A binder at this site had to cover aromatic and aliphatic side chains on strands and loops while accommodating the acidic and basic groups scattered among them. The target was a class II SORL domain-containing protein from Methanohalophilus, possibly a single domain of it, and the binder was a 75-residue helical minibinder. All structures and binding effects described here were computed, not measured in the laboratory.

Target sequence: MSYDIKWIESDDELNELEKKHAPVITTPDTMDTGDSYEVKVEVGILPHVMEGEHYIEWIELWLADRKIGRVDLGPSAEKAEAVFTVKPTKDIIAAKEYEMCNIRGVNVCAESLDSVLTHLRAIESCNVHGVWGSHKKIEIKEQK

Starting binder: VTEDEFKMLQVREAQNKDNHYYVKAVIKDLKANGKEYGFSPKFVKEKLAKLRKAKKYHKEKWNYDKAIVEAIKAQ

The predicted pose of the binder on its target:
């Protein structure tokens, strides 16, 4: 069993195999600390089959380097999808070691060290085609 | 190395790679457009010094995890 993750970096010029395995992450682009958000992960951009000999075995969601959760799936599942609850805390903002400035408001970022740009990453395993992953950039803001 | 440890290393590698390129893009934009944004030359110089340190930090972290991941794959 391979644990080598095949990262899909963008939606551009994907072949059919990549489209069927790319996790699609649906959630708001911005999250406030202390609030809960549902994050849906569907596999893939083109729906993956769920059959006795060919199916998605599990879906995981990661926020930065922290595992949010894992959903195990079987061939009888109607869809290769999972929903996770994410409640960001202030510690993810405090863990940032360097300023993360966006280009438009850039050089006042030290005054706004109450947010971080980070990634959600979804990882899934197909029993035939191995492990695939994708990401979504999000902003996490400290709720005052 | 457990499955979860190997996944975590790969996720962390990807995070530092993305952060490195993000900081690189910010440096490029600040150099090209800092005056247009209304920043003084002194402010730009000081911010670039901090951003260059951040760029190096994320590159080093990325390379560290990449080397471990490649070593595990080679076994």
């Amino acid at each position: 069993m391979s644990y080598d993750i095949k990262w899909i970096e963008s939606d551009d010029e994907l072949n059919e195999l990549e489209k069927k395995h790319a996790p699609v992450i649906t959630t708001p682009d911005t999250m406030d600390t202390g609030d809960s958000y549902e994050v849906k992960v569907e596999v893939g951009i083109l729906p993956h089959v769920m059959e006795g000999e060919h199916y998605i075995e599990w879906i995981e969601l990661w926020l930065a380097d922290r595992k949010i959760g894992r959903v195990d799936l079987g061939p009888s599942a109607e869809k290769a999808e999972a929903v996770f609850t994410v409640k960001p805390t202030k510690d993810i903002i405090a863990a940032k070691e360097y300023e993360m400035c966006n280009i438009r408001g850039v050089n006042v970022c030290a005054e706004s060290l109450d947010s971080v740009l980070t990634h959600l990453r979804a990882i899934e395993s197909c029993n035939v085609h191995g492990v695939w992953g994708s990401h979504k950039k999000i902003e996490i803001k400290e709720q005052k | 190395v457990t499955e979860d440890e190997f996944k975590m290393l790969q996720v962390r590698e990807a995070q530092n790679k993305d952060n490195h390129y993000y900081v690189k893009a910010v440096i490029k934009d600040l150099k090209a457009n800092g005056k247009e944004y209304g920043f003084s030359p002194k402010f730009v110089k000081e911010k670039l010094a901090k951003l260059r340190k951040a760029k190096k930090y994320h590159k080093e972290k990325w390379n560290y995890d990449k080397a471990i991941v490649e070593a595990i794959k080679a076994q």

In the starting model, binder helix 1 lay across target W7, W58 and W62, with salt bridges from binder D4, K7 and D18 to target K67, E60 and R121, respectively. Each mutant was compared with the reference, the best design up to that point. Substitutions always refer to the binder.

## V26I/A54V

V26I/A54V was predicted to bind about as well as the reference, which was retained. In helix 1, I26 lost the marginal contact of valine with target C101. In helix 2, V54 gave up alanine's contact with target Y98 and only grazed M100. Neither larger side chain found a substantial partner.

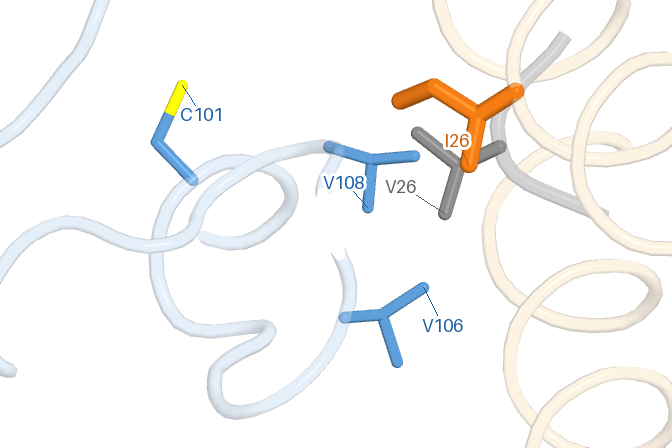
V26I near target C101, V106 and V108, with the old side chain in gray, the new one in orange and target residues in blue. Here and below, any dashes link polar atoms that lie close in one sampled model; the text counts only contacts that most of the models share.

## Q10L/R12Y

The modelled interface of Q10L/R12Y bound worse. L10 lay against target Y3 and I5 but could not reproduce glutamine's hydrogen bonds to their backbone. Y12 gained a hydrogen bond to target D65, which arginine had only brushed. The cost could not be assigned to either substitution alone.

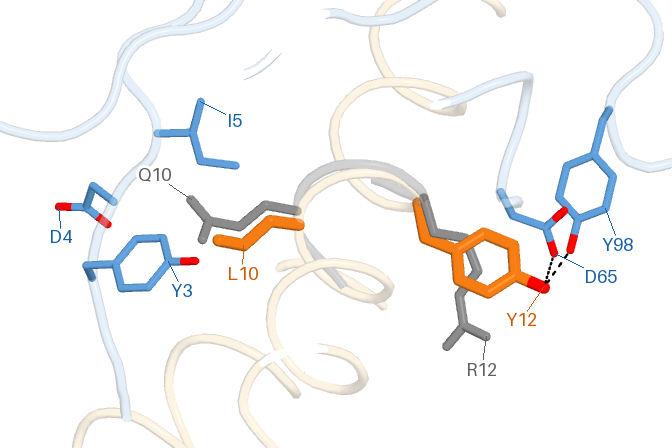
Q10L/R12Y with target Y3, I5 and D65.

## D4Q/R12E

D4Q/R12E probably bound much less strongly, and no reliable pose emerged. Binder D4 had formed a salt bridge with target K67, while R12 had sat near target D65. Removing that bridge and placing a carboxylate near another may both have contributed.

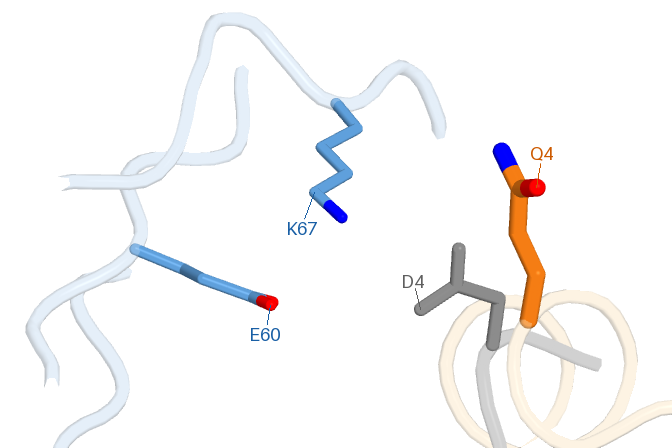
D4Q laid onto the reference pose, with target E60 and K67.

## E3D/Q10I

With E3D/Q10I, the binder was expected to bind about as tightly, and the reference stood. D3 kept contact with target Y3 and added a hydrogen bond to it. I10 exchanged the backbone hydrogen bonds for nonpolar contact with target I5 and W7, suggesting that those bonds were replaceable, at least alongside D3.

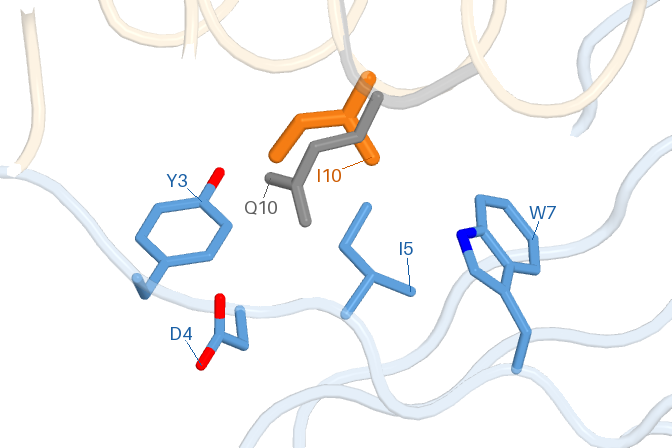
Q10I with target Y3, I5 and W7.

## Y22F/K47Q

Against the reference, Y22F/K47Q was predicted to bind tighter, and it became the new reference. Y22 had touched target M100 and L117 and hydrogen-bonded to the C101 backbone, whereas F22 lay against I103 and L117. A ring without a hydroxyl plausibly suited this aliphatic patch. However, Q47 also dropped a positive charge and a faint contact with target N107, and the effects were not separated.

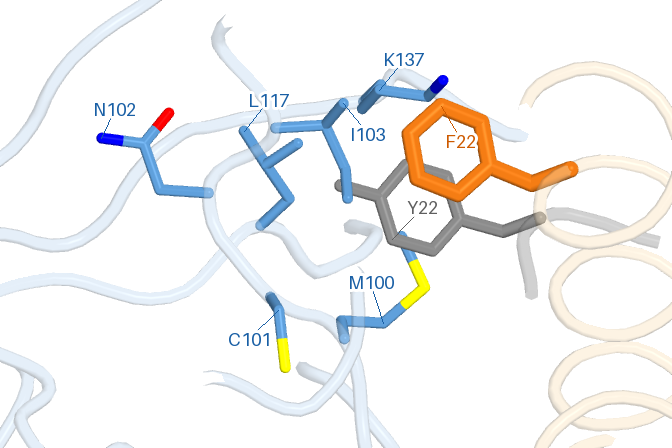
Y22F with target M100, C101, I103 and L117.

## K50M/Y57P

For K50M/Y57P, the computed interface bound worse. M50 replaced a salt bridge to target E111 with packing against C109, A110 and E111. P57 lost tyrosine's light contact with target K96 and E97, and proline may also have strained helix 2.

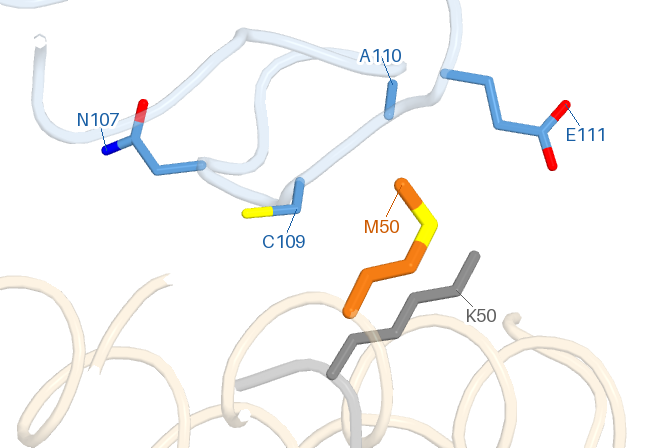
K50M with target C109, A110 and E111.

## Q15I/L51A

Q15I/L51A probably bound far less strongly, and its pose shifted. Q15 had rested against target Y98, whereas I15 lay among W7, W62, R121 and I123. A51 lost leucine's contact with target V108 and scarcely reached C109. The new hydrophobic contacts apparently did not offset the lost ones.

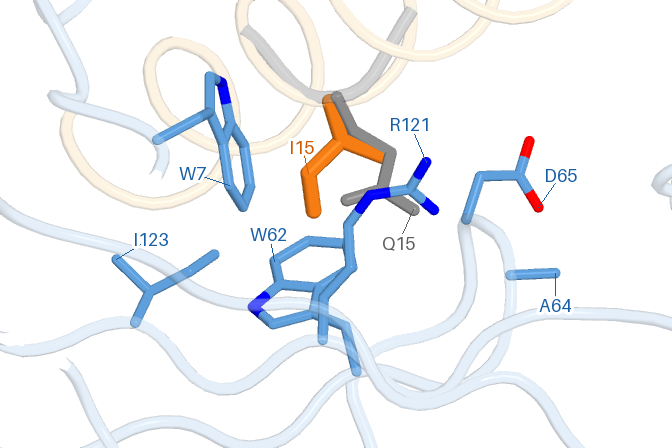
Q15I with target W7, W62, R121 and I123, the old binder laid onto the new pose.

## F22L/Q47V

With F22L/Q47V, the binder was expected to bind less tightly. L22 kept target L117 but no longer reached I103, while V47 gained contact with target V108. The salt bridge from binder K50 to target E111 also disappeared. Leucine may have been too small to span the patch covered by phenylalanine.

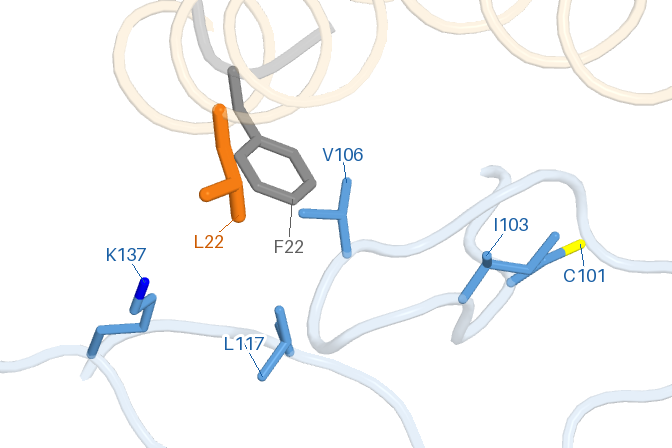
F22L with target I103 and L117.

## E3I/F6P

Relative to the reference, E3I/F6P was predicted to bind far more weakly. I3 lost glutamate's contact with target M1 and its hydrogen bond to Y3. F6 had covered both residues, but P6 hardly met Y3. The grip on the target's N-terminus was largely gone, and proline may have distorted helix 1.

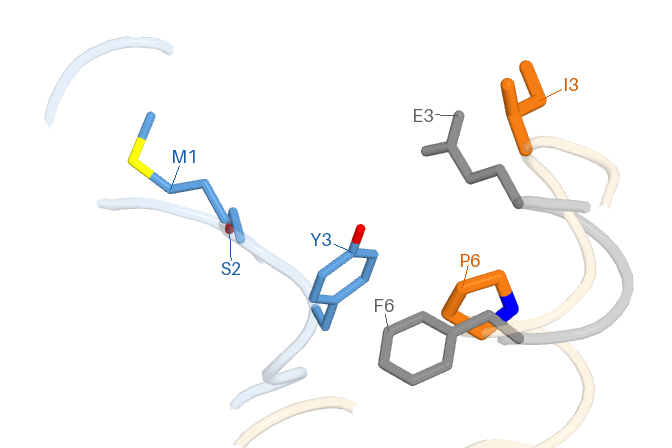
E3I/F6P with target M1, S2 and Y3.

## Y57K/K73H

The modelled interface of Y57K/K73H bound much worse. K57 made no persistent target contact, though tyrosine had made little. H73 replaced lysine's salt bridge to target D4 with a hydrogen bond and lost contact with S2. Histidine, mostly uncharged at neutral pH, was plausibly a poorer partner for that carboxylate.

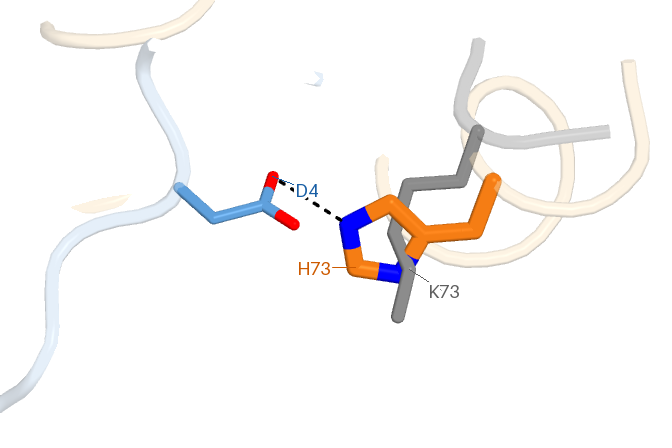
K73H with target D4, the old binder laid onto the new pose.

## Q10W/Y57W

Q10W/Y57W probably bound far less strongly, and it could not be placed on the target with confidence. Binder Q10 had fitted closely against the backbone of target Y3 and I5, where an indole may have been too bulky. Binder Y57 had been peripheral, and the effect of enlarging it remained unknown.

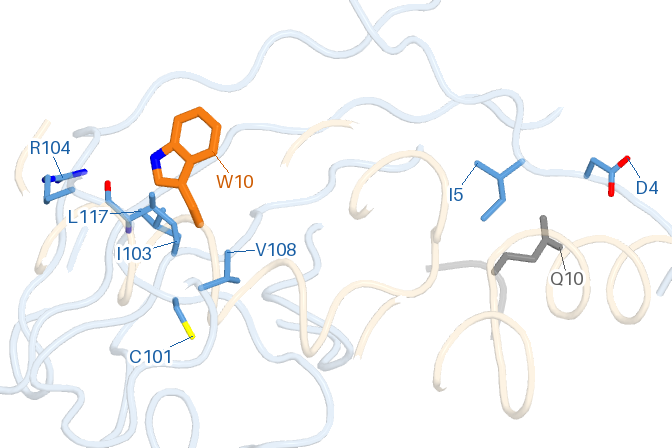
Q10W laid onto the reference pose, with target D4 and I5 among the residues drawn.

## E3A/K73I

With E3A/K73I, the binder was expected to bind less tightly. A3 lost the contacts with target M1 and Y3. I73 still touched target D4 but could not form a salt bridge. Both substitutions removed polar interactions with the target's N-terminal segment, a likely source of the loss.

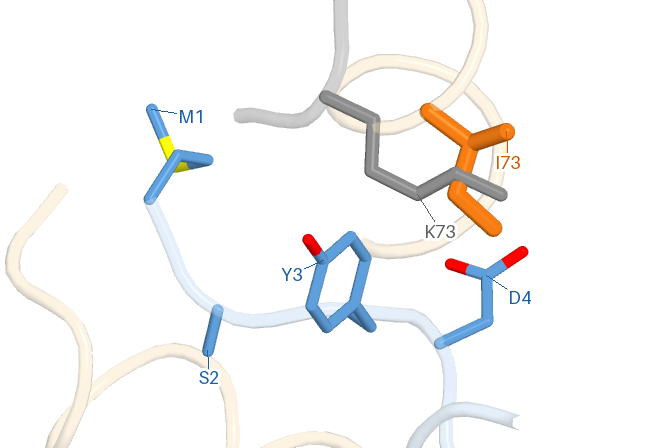
K73I with target M1, S2, Y3 and D4.

## Q15N/Y57K

Compared with the reference, Q15N/Y57K was predicted to bind tighter, and it was carried forward. Where Q15 had leaned on target Y98, N15 hydrogen-bonded to R121 and the A64 backbone and contacted H119. K57 only skimmed target Y98. The shorter amide was the likelier source of the gain, since Y57K had also appeared in a mutant with much weaker predicted binding.

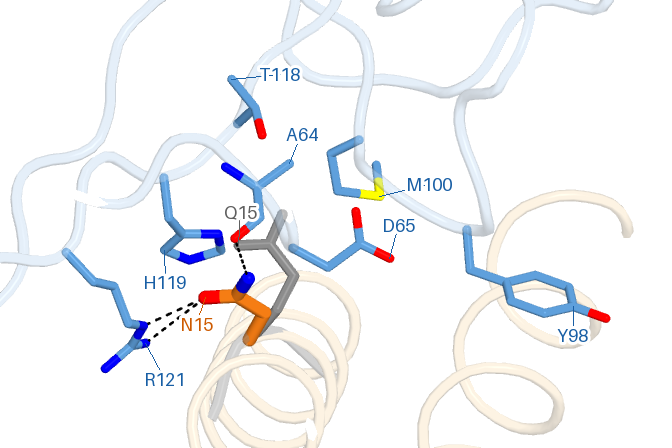
Q15N with target A64, Y98, H119 and R121.

## A54H/D65Y

For A54H/D65Y, the computed interface bound better, and this mutant became the reference. H54 reached target M100 and C101, where alanine had only grazed C109. Binder position 65, previously without a lasting contact, now touched and hydrogen-bonded to target E97. Binder R12 also gained a salt bridge to target D65. Both rings extended the reach of helix 2, and either could have accounted for the gain.

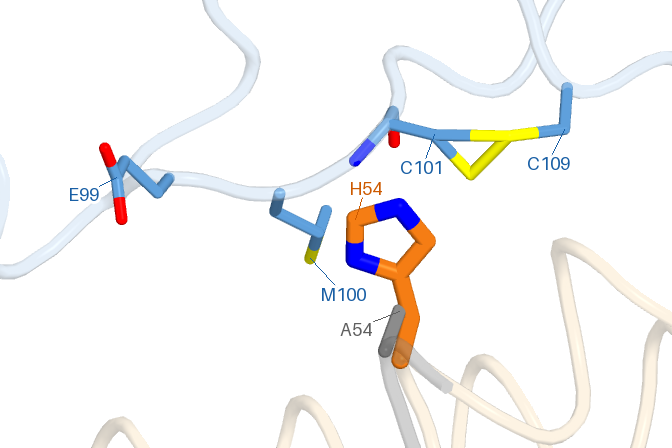
A54H with target M100, C101 and C109.

## K50M/Y65F

K50M/Y65F probably bound about as strongly as the reference, which was kept. M50 touched target C109 as lysine had, with no salt bridge at stake in this background. F65 lost both the hydrogen bond and the packing with target E97, suggesting that this interaction was not essential.

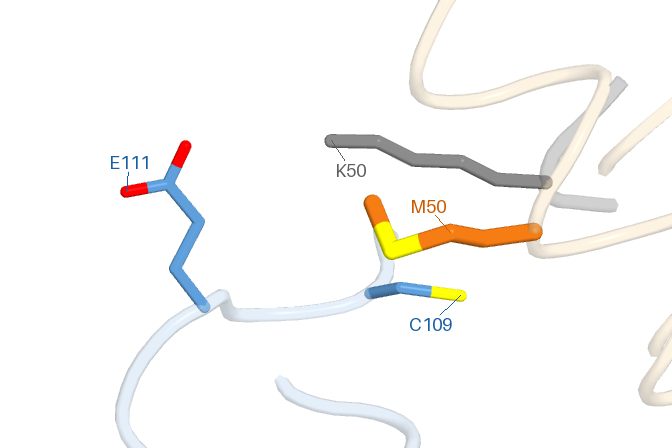
K50M with target C109 and E111.

## E3K/F6H

With E3K/F6H, the binder was expected to bind far less tightly, and no dependable pose was found. Binder E3 and F6 had both engaged target Y3. Reversing the charge of one and making the other smaller and more polar may have disrupted that contact.

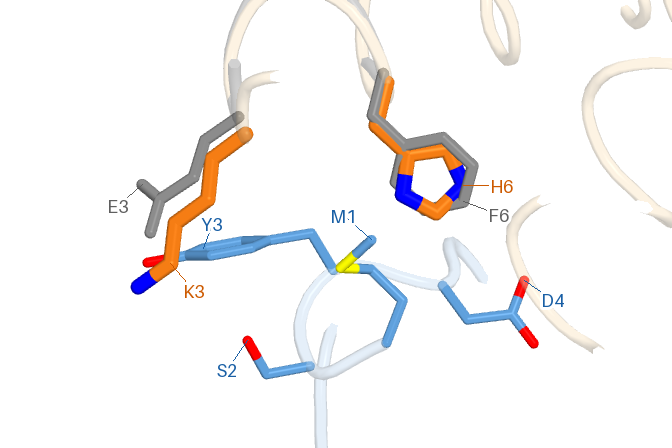
E3K/F6H laid onto the reference pose, with target M1, S2, Y3 and D4.

## F6V/N19W

Against the reference, F6V/N19W was predicted to bind much more weakly, in a different pose. V6 lost contact with target Y3. N19 had sat against target M100, whereas W19 met W7, R121 and H135. The relocation suggested that the original arrangement could not accommodate the indole, the loss of F6, or both.

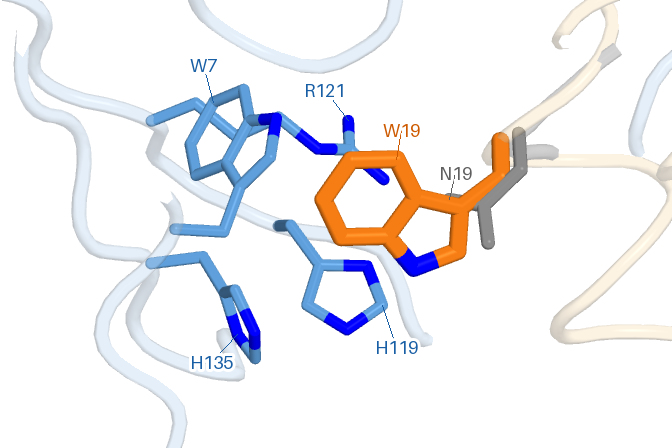
N19W with target W7, R121 and H135, the old binder laid onto the new pose.

## E3G/F6L

The modelled interface of E3G/F6L bound worse. L6 preserved contact with target Y3, but G3 lost both packing and hydrogen bonding there, and binder Q10 lost its bond to the target I5 backbone. Glycine may also have loosened the start of helix 1.

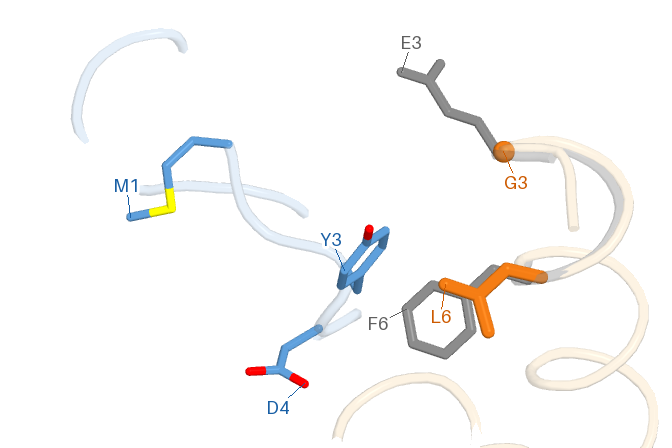
E3G/F6L with target M1, Y3 and D4.

## F6I/N19Y

F6I/N19Y probably bound far less strongly, and its position on the target was uncertain. The substitutions removed the ring that had met target Y3 and introduced one where the small N19 had touched target M100. Lost packing and crowding were both plausible, but no contacts were available to distinguish them.

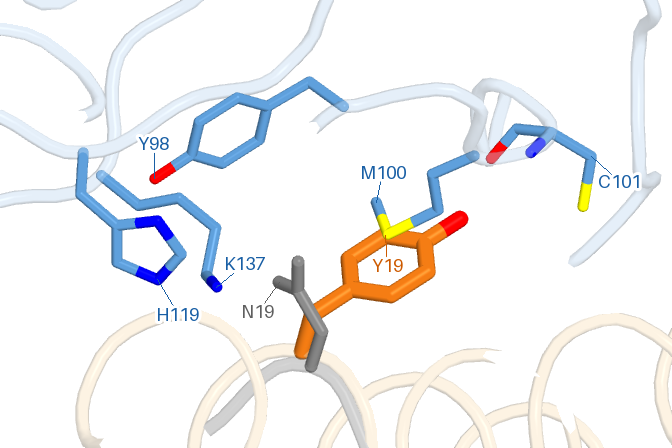
N19Y laid onto the reference pose, with target Y98, M100 and H119.

## Final design and site preferences

The best design was Q15N/Y22F/K47Q/A54H/Y57K/D65Y. It was predicted to bind far better than the starting design, with a confidently modelled interface.

Final binder: VTEDEFKMLQVREANNKDNHYFVKAVIKDLKANGKEYGFSPKFVKEQLAKLRKHKKKHKEKWNYYKAIVEAIKAQ

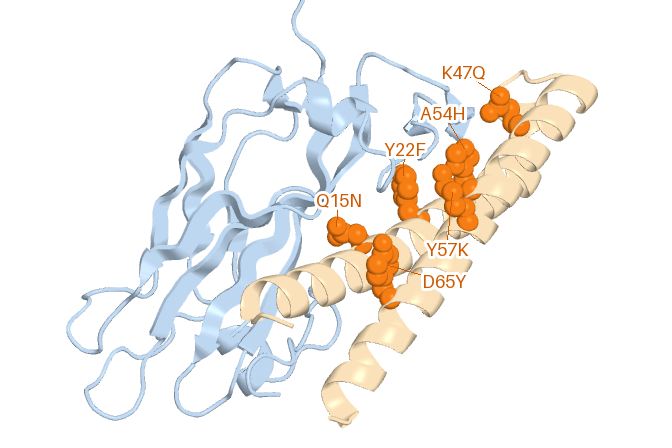
The final complex, with the target in pale blue, the binder in pale orange and side chains that differ from the start as orange spheres.

The predictions favored an interface carried mainly by helix 1, although substitutions were paired and individual preferences remained inferences. At the target's N-terminus, they favored an acidic residue at binder position 3 and phenylalanine at 6, both against target Y3, and glutamine or possibly isoleucine at 10. Binder M8 and V11, never varied, covered target W62, and binder D4, K7, R12 and K73 paired with target K67, E60, D65 and D4, respectively.

Further along, the models favored a short amide at binder position 15 to bond with target A64 and R121, a small residue at 19, and phenylalanine at 22 against target M100, I103 and L117. On helix 2, they favored leucine at 51 near target C109 and histidine at 54 against M100 and C101. Binder position 65 appeared to accept either tyrosine or phenylalanine.

The changes to avoid, as judged by predicted binding, were proline in the helices, large rings at binder positions 10 and 19, replacement of F6, and loss of the charges at 3, 4 and 73.